# Refining a Three-Helix Minibinder Against PhoB, One Step at a Time

The target is PhoB, the phosphate regulon transcriptional regulator from Gammaproteobacteria, a protein that switches on genes when phosphate is scarce. The sequence used here may be one domain of it. No binding has been measured for anything below: structures and outcomes alike are computed.

Target sequence: MILALHRVMTGDNPLDMGPTEFKLLHFFMTHPERVYSREQLLNHVWGTNVYVEDRTVDVHIRRLRKALEHSGHDRMVQTVRGTGYRFSTRF

Starting binder: QNEESNARLLFELSDFVLKKLAKENPKARRHYEKARKILKEAAKKSPEALIKAFTKVIKEIQQ

The starting minibinder meets the target with helix 1 and helix 3. Along helix 1, Leu13, Phe16 and Val17 sit against a greasy patch that includes the target's Phe22, Leu25 and Met29, while Leu9 makes a backbone hydrogen bond to the target's His73. Nearer the start of that helix, Leu10 packs against Met76, Phe87 and Thr89, and Asn6 hydrogen-bonds to the backbone of Thr89. On helix 3, Glu48 forms a salt bridge with the target's Arg90, Ile51 covers Met29 and Pro32, and Phe54 and Ile58 lie along Thr30.

Each step below changes the running best, which is replaced only when a new version is predicted to be better.

## Step 1: I51L

With this mutation in the middle of helix 3, the modelled interaction gets weaker, and the starting design remains the running best. Ile51 rests on the target's Met29 and Pro32. Leu51 keeps Pro32 and reaches Phe87 and Thr89, but leaves Met29. The two side chains are equally large and greasy, so the difference probably lies in their shape.

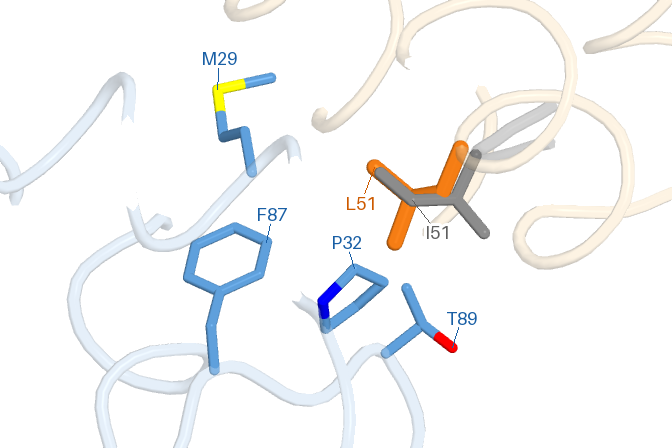
I51L on helix 3, with the old side chain gray, the new one orange and the target's Met29, Pro32, Phe87 and Thr89 blue. The close-ups each come from a single predicted structure, whose polar contacts are dashed; the discussion ignores those that don't recur across predictions.

## Step 2: E48D/I51F/Q62N

These three helix 3 mutations together weaken the modelled interaction, so the running best stays. Asp48 is shorter than Glu48 but keeps the salt bridge with the target's Arg90. Phe51 holds Met29 and Pro32 and adds Phe87 and Thr89. Asn62 loses the slight touch that Gln62 had on His26. The contacts alone don't explain the drop, and the mutations can't be judged separately.

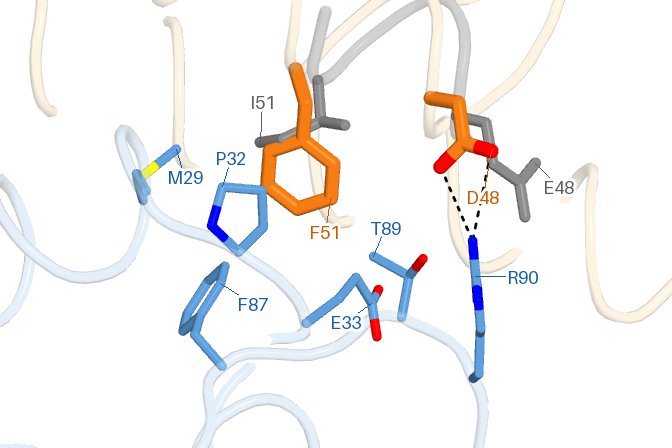
I51F and E48D beside the target's Met29, Pro32, Phe87, Thr89 and Arg90.

## Step 3: V17I

Lengthening this helix 1 side chain leaves the modelled interaction weaker, and the design is not carried forward. Val17 packs against the target's Phe22 and Leu25; Ile17 keeps both and adds Met29, while Leu9 gains Phe91. More contact, then, does not mean a better prediction. One possible reason is that the bulkier side chain fits less comfortably.

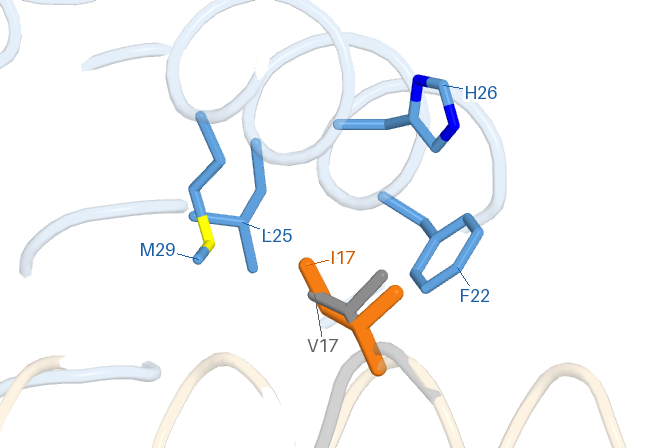
V17I on helix 1, facing the target's Phe22, Leu25, His26 and Met29.

## Step 4: F54M

Here the modelled interaction gets much weaker, and the running best is unchanged. Phe54, on helix 3, lies against the target's Met29 and Thr30. With Met54 the model gives no pose reliable enough to compare contacts. Both side chains are greasy, but only Phe offers a flat aromatic ring, which may be what this spot needs.

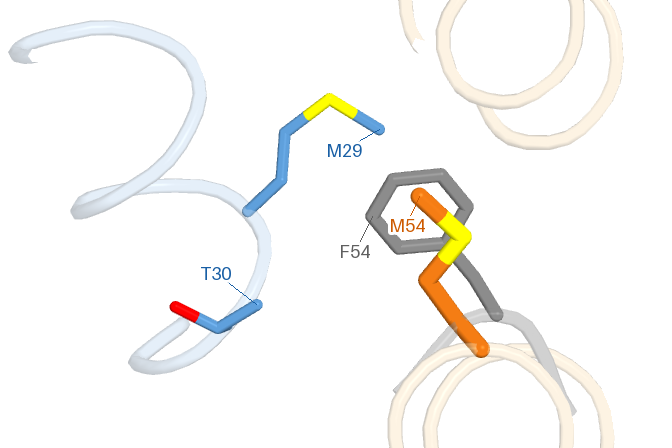
F54M on helix 3, near the target's Met29 and Thr30.

## Step 5: N6R/S14A/K20E

Together, these three helix 1 mutations make the modelled interaction stronger, and the triple mutant becomes the running best. Arg6 keeps what Asn6 had: a hydrogen bond to the backbone of the target's Thr89 and packing on Phe91. Ala14 still only grazes Met29, and Glu20 stays against Phe22 as Lys20 did. Leu9 also gains Phe91. Arg6 may help through its longer reach, but the step doesn't show which mutation matters.

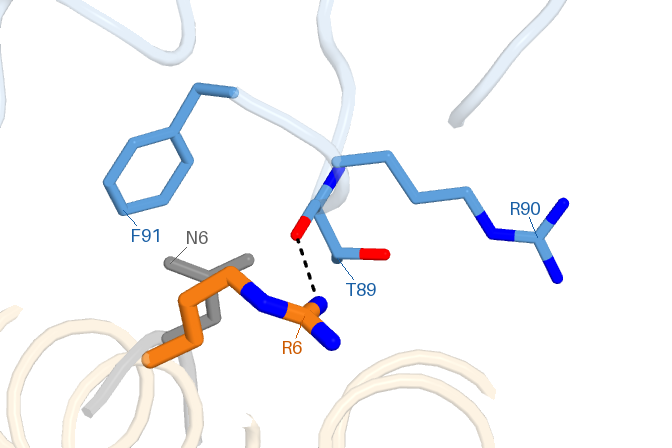
N6R at the target's Thr89, Arg90 and Phe91.

## Step 6: T55V

This single helix 3 mutation strengthens the modelled interaction and is carried forward. Thr55 has only marginal contact with the target's Met29 and Thr30, whereas Val55 packs properly on Thr30 and Pro32. Over on helix 1, Phe16 picks up the target's Asn13 and Pro14. Val is about the size of Thr but has a methyl in place of the hydroxyl, which probably suits a surface containing a proline.

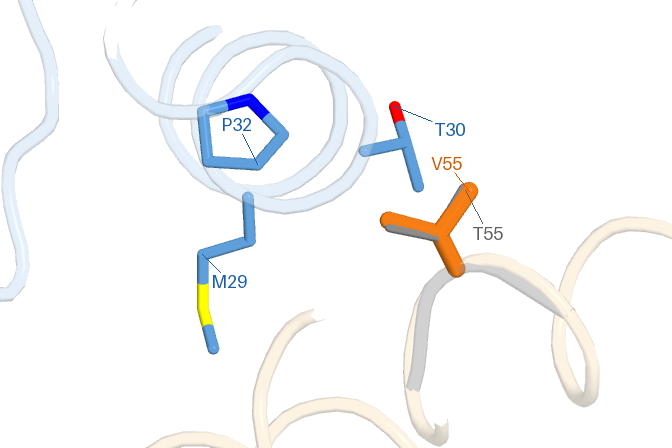
T55V on helix 3, by the target's Met29, Thr30 and Pro32, with the old binder laid onto the new pose.

## Step 7: I51L

The mutation from the first step, now tried on the improved background, again makes the modelled interaction weaker; the running best keeps Ile51. By this point Ile51 touches the target's Met29, Pro32 and Thr89. Leu51 gains Phe87 but gives up Met29, and Phe16 loses Pro14. The repeat supports the idea that the shape of Ile suits this position better.

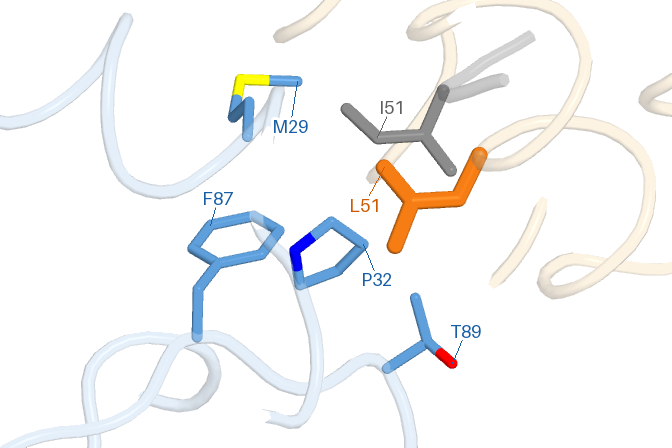
I51L in the newer background, with the target's Met29, Pro32, Phe87 and Thr89.

## Step 8: S5G/L13I

This helix 1 pair makes the modelled interaction much weaker and is dropped. Position 5 has no steady contact with the target either way. Leu13 packs on the target's Leu25, Met29, His73 and Phe87, and Ile13 loses Phe87. Phe16 also loses Asn13 and Leu25. Glycine tends to loosen helices, so S5G may share the blame with L13I.

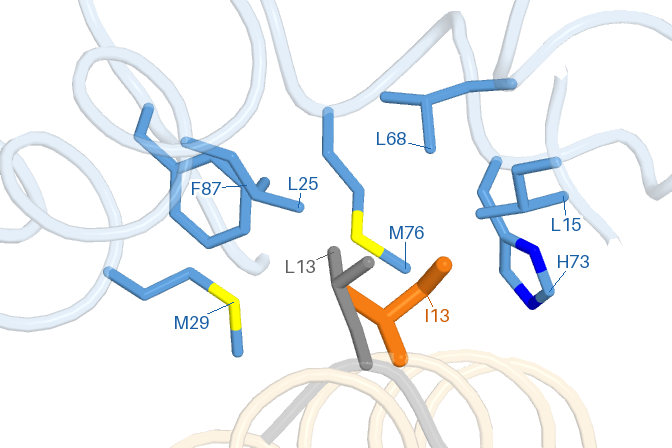
L13I on helix 1, among the target's Leu25, Met29, His73, Met76 and Phe87.

## Step 9: R6N/E20K

Restoring the starting residues at these two helix 1 positions weakens the modelled interaction, so Arg6 and Glu20 stay. Asn6 still packs on the target's Phe91 but no longer hydrogen-bonds to the backbone of Thr89. Lys20 rests on Phe22, just as Glu20 does, and Phe16 loses Asn13. The lost hydrogen bond is a plausible cause, though the effect of E20K can't be separated from it.

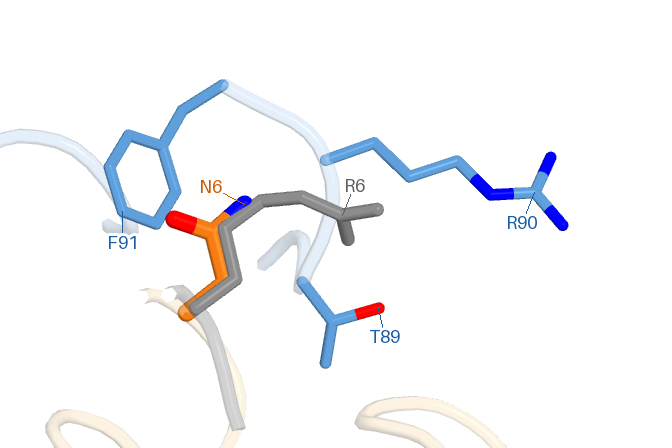
R6N at the target's Thr89, Arg90 and Phe91.

## Step 10: E12M/A14Y

With these two helix 1 mutations the modelled interaction becomes much weaker, and the running best stands. Glu12 hydrogen-bonds to the target's His73, and small Ala14 just grazes Met29. The mutant has no dependable pose, so its contacts can't be read. Met12 lacks Glu's charge, and Tyr14 is far bulkier than Ala; either could do harm.

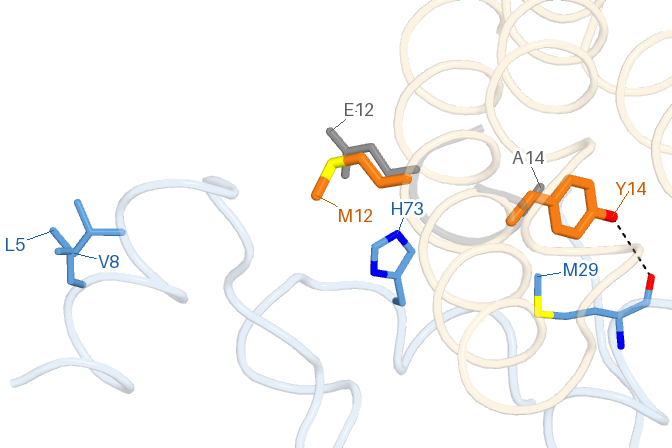
E12M and A14Y on helix 1, near the target's Met29 and His73.

## Step 11: R6Y/L13R

Again the modelled interaction gets much weaker, and neither helix 1 mutation is kept. Arg6 holds the backbone of the target's Thr89 and packs on Phe91, while Leu13 sits among Leu25, Met29, His73 and Phe87. The model settles on no trustworthy pose for the double mutant. A charged Arg13 is a likely culprit in such greasy surroundings, though R6Y may contribute.

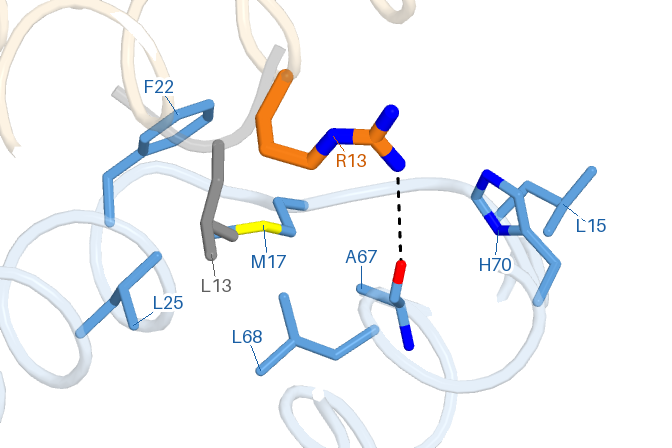
L13R on helix 1, with the target's Phe22, Leu25 and Leu68 among the residues nearby.

## Step 12: L10V/Q62E

This pair, one mutation on helix 1 and one on helix 3, gives a stronger modelled interaction and becomes the running best. Val10 keeps the target's Met76 and Thr89 but lets go of Phe87. Glu62 holds the hydrogen bond to His26 that Gln62 already makes. Phe16 loses Asn13 and Pro14. A negative charge beside a histidine may be favourable, but the contacts don't explain the gain, nor which mutation brings it.

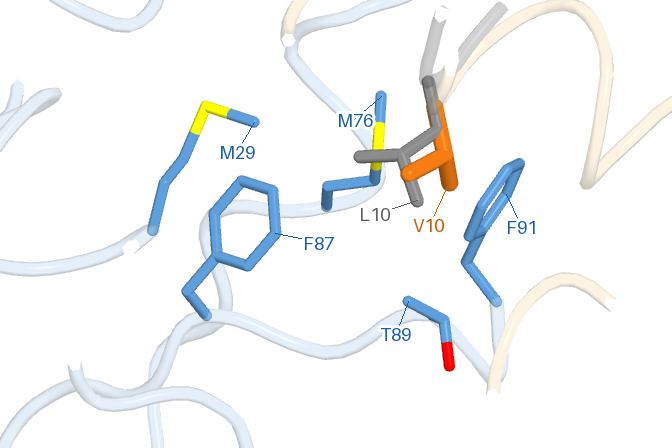
L10V on helix 1, by the target's Met76, Phe87 and Thr89.

## Step 13: R6L/L13M/V17I

These three helix 1 mutations leave the modelled interaction much weaker, and they are set aside. Leu6 packs on the target's Met76, Thr89 and Phe91 but drops the hydrogen bond to Thr89's backbone. Met13 loses Leu25 while gaining Leu68 and Met76, and Ile17 adds His26 and Met29. Elsewhere, Leu9 loses Phe91, Val10 loses Thr89, and Glu12 loses its hydrogen bond to His73. Extra greasy contact apparently doesn't make up for the lost polar ones.

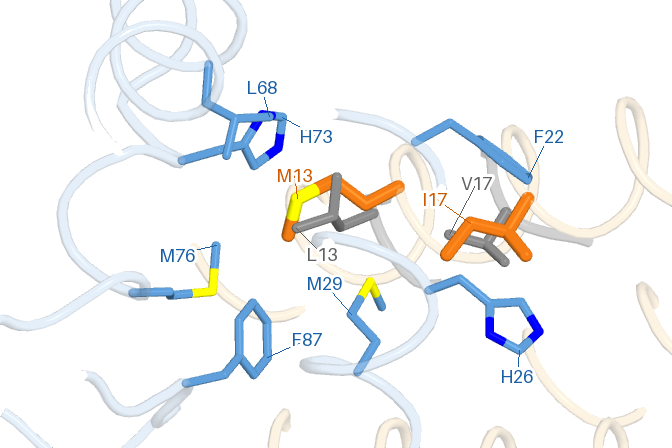
L13M and V17I on helix 1, facing the target's Phe22, His26, Met29, Leu68, Met76 and Phe87.

## Step 14: A14R/F16K

Putting two positive charges on helix 1 makes the modelled interaction much weaker, and the running best holds. Ala14 only grazes the target's Met29, but Phe16 packs on Met17, Phe22 and Leu25. No credible pose emerges for the mutant. Replacing an aromatic ring with a charged Lys on this greasy patch is the likelier problem, though A14R isn't tested apart.

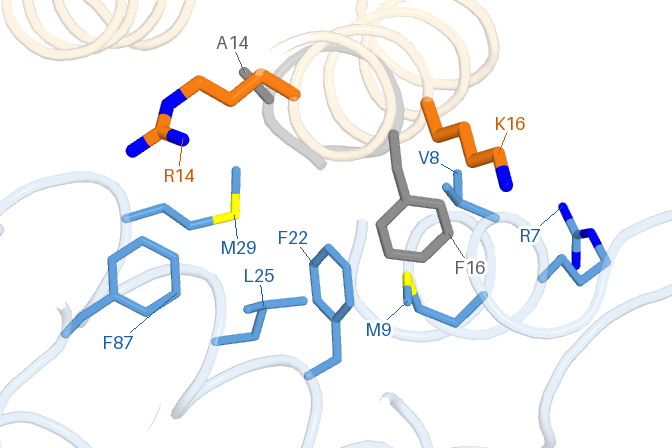
F16K and A14R on helix 1, with the target's Phe22, Leu25 and Met29 nearby.

## Step 15: L9V/E12Y/L13I

The modelled interaction weakens with this helix 1 trio, so none of it is retained. Val9 packs on the target's His73, Met76 and Phe91 but lacks the backbone hydrogen bond to His73 seen with Leu9. Tyr12 trades Glu12's hydrogen bond to His73 for one to the backbone of Asn13. Ile13 swaps Phe87 for Met76. The loss of both hydrogen bonds to His73 may explain the decline.

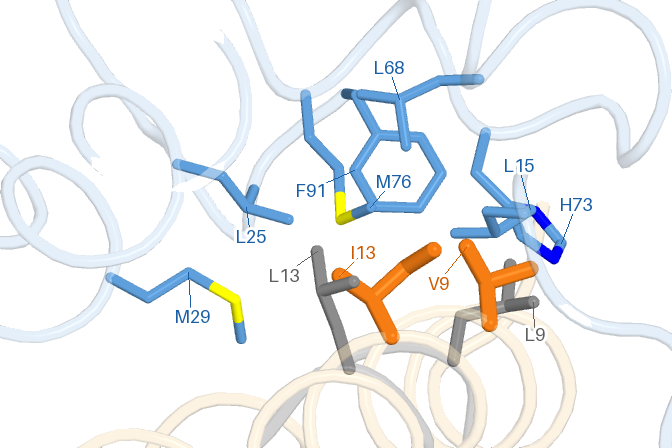
L13I and L9V on helix 1, around the target's Leu25, Met29, His73, Met76 and Phe91.

## Step 16: I61V

This mutation near the end of helix 3 leaves the modelled interaction essentially unchanged, and the running best keeps Ile61. Neither Ile61 nor Val61 has a steady contact with the target, so a small trim between two greasy side chains would be expected to matter little.

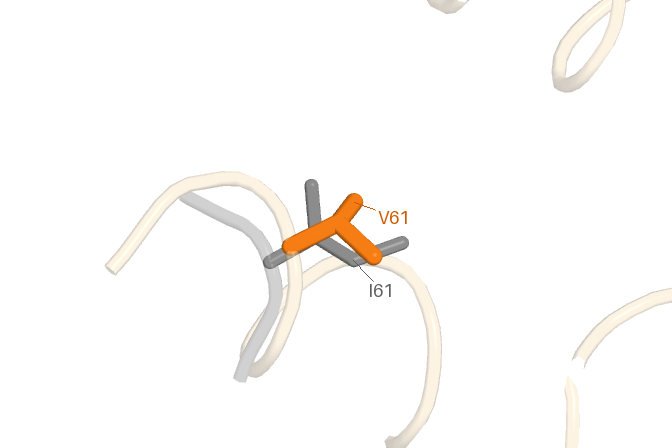
I61V on helix 3, where no target residue is close enough to be drawn.

## Step 17: R6M/L9F

This helix 1 pair yields a weaker modelled interaction and is not adopted. Met6 still packs on the target's Phe91 but can't keep Arg6's hydrogen bond to the backbone of Thr89. Phe9 touches Ser71 and His73, losing Phe91 and the backbone hydrogen bond to His73. Glu12 loses its contacts with His73 too. Fewer polar contacts probably explain the result, with the two mutations' shares unknown.

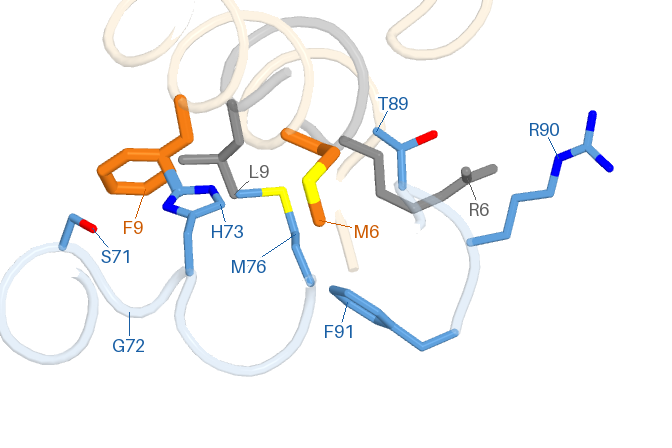
L9F and R6M on helix 1, near the target's Ser71, His73, Thr89 and Phe91.

## Step 18: L9W/F16V/V17W

With these three helix 1 mutations, the modelled interaction gets much weaker, and the running best is again unchanged. Trp9 keeps the backbone hydrogen bond to the target's His73, but Glu12 loses that residue. Val16 touches only Leu15, abandoning Met17, Phe22 and Leu25. Trp17 keeps Phe22 and Leu25 and adds His26. Arg6 leaves Phe91 and ends up close to the like-charged Arg90. Two bulky Trp residues and a shrunken position 16 have probably disturbed the fit of the helix.

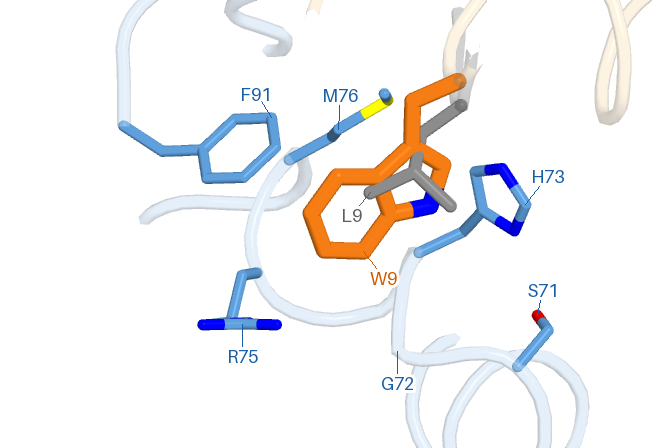
L9W on helix 1, by the target's Ser71, His73, Met76 and Phe91.

## The final design

The best design overall is the one reached with L10V/Q62E. It carries N6R, L10V, S14A, K20E, T55V and Q62E, and its modelled interaction is much stronger than that of the start.

Final binder: QNEESRARLVFELADFVLKELAKENPKARRHYEKARKILKEAAKKSPEALIKAFVKVIKEIEQ

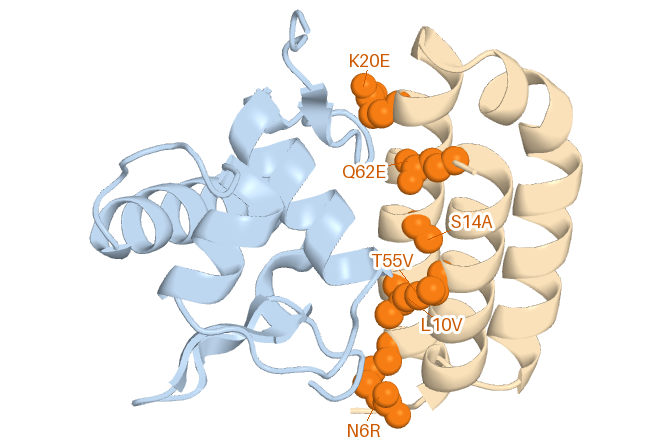
The whole final complex, target pale blue and binder pale orange, with the side chains that differ from the start as orange spheres.

## What this target wants from a binder

The predictions favor a greasy core on helix 1. Leu13 and Phe16 face the target's Leu25 and its neighbours, and every replacement tried at either position came with a weaker prediction, though always alongside other mutations. A charge there looks especially risky. Val17 is better supported: Ile weakens the prediction on its own, despite adding contact.

Around this core, polar contacts seem worth protecting. The favored design has Arg6 on the backbone of the target's Thr89, and both Leu9's backbone and Glu12 on His73. Greasy or aromatic replacements at these positions all accompany losses, again only in combinations. Position 14 appears to favor something small, since Tyr and Arg both appear in failed pairs.

On helix 3, the predictions favor Ile51 over Leu, Phe54 over Met, and Val55 over Thr, each tested alone. Glu48 pairs with the target's Arg90, and Glu62 with His26. The benefit of Val10 and Glu62 is known only for the two together, as is that of Arg6, Ala14 and Glu20 as a trio. Position 61, away from the target, tolerates a small change.

The broadest lesson is to avoid judging a mutation by how much it touches. Several that gained contacts were still predicted to bind less well, so keeping the fit and the polar anchors looks wiser than adding bulk.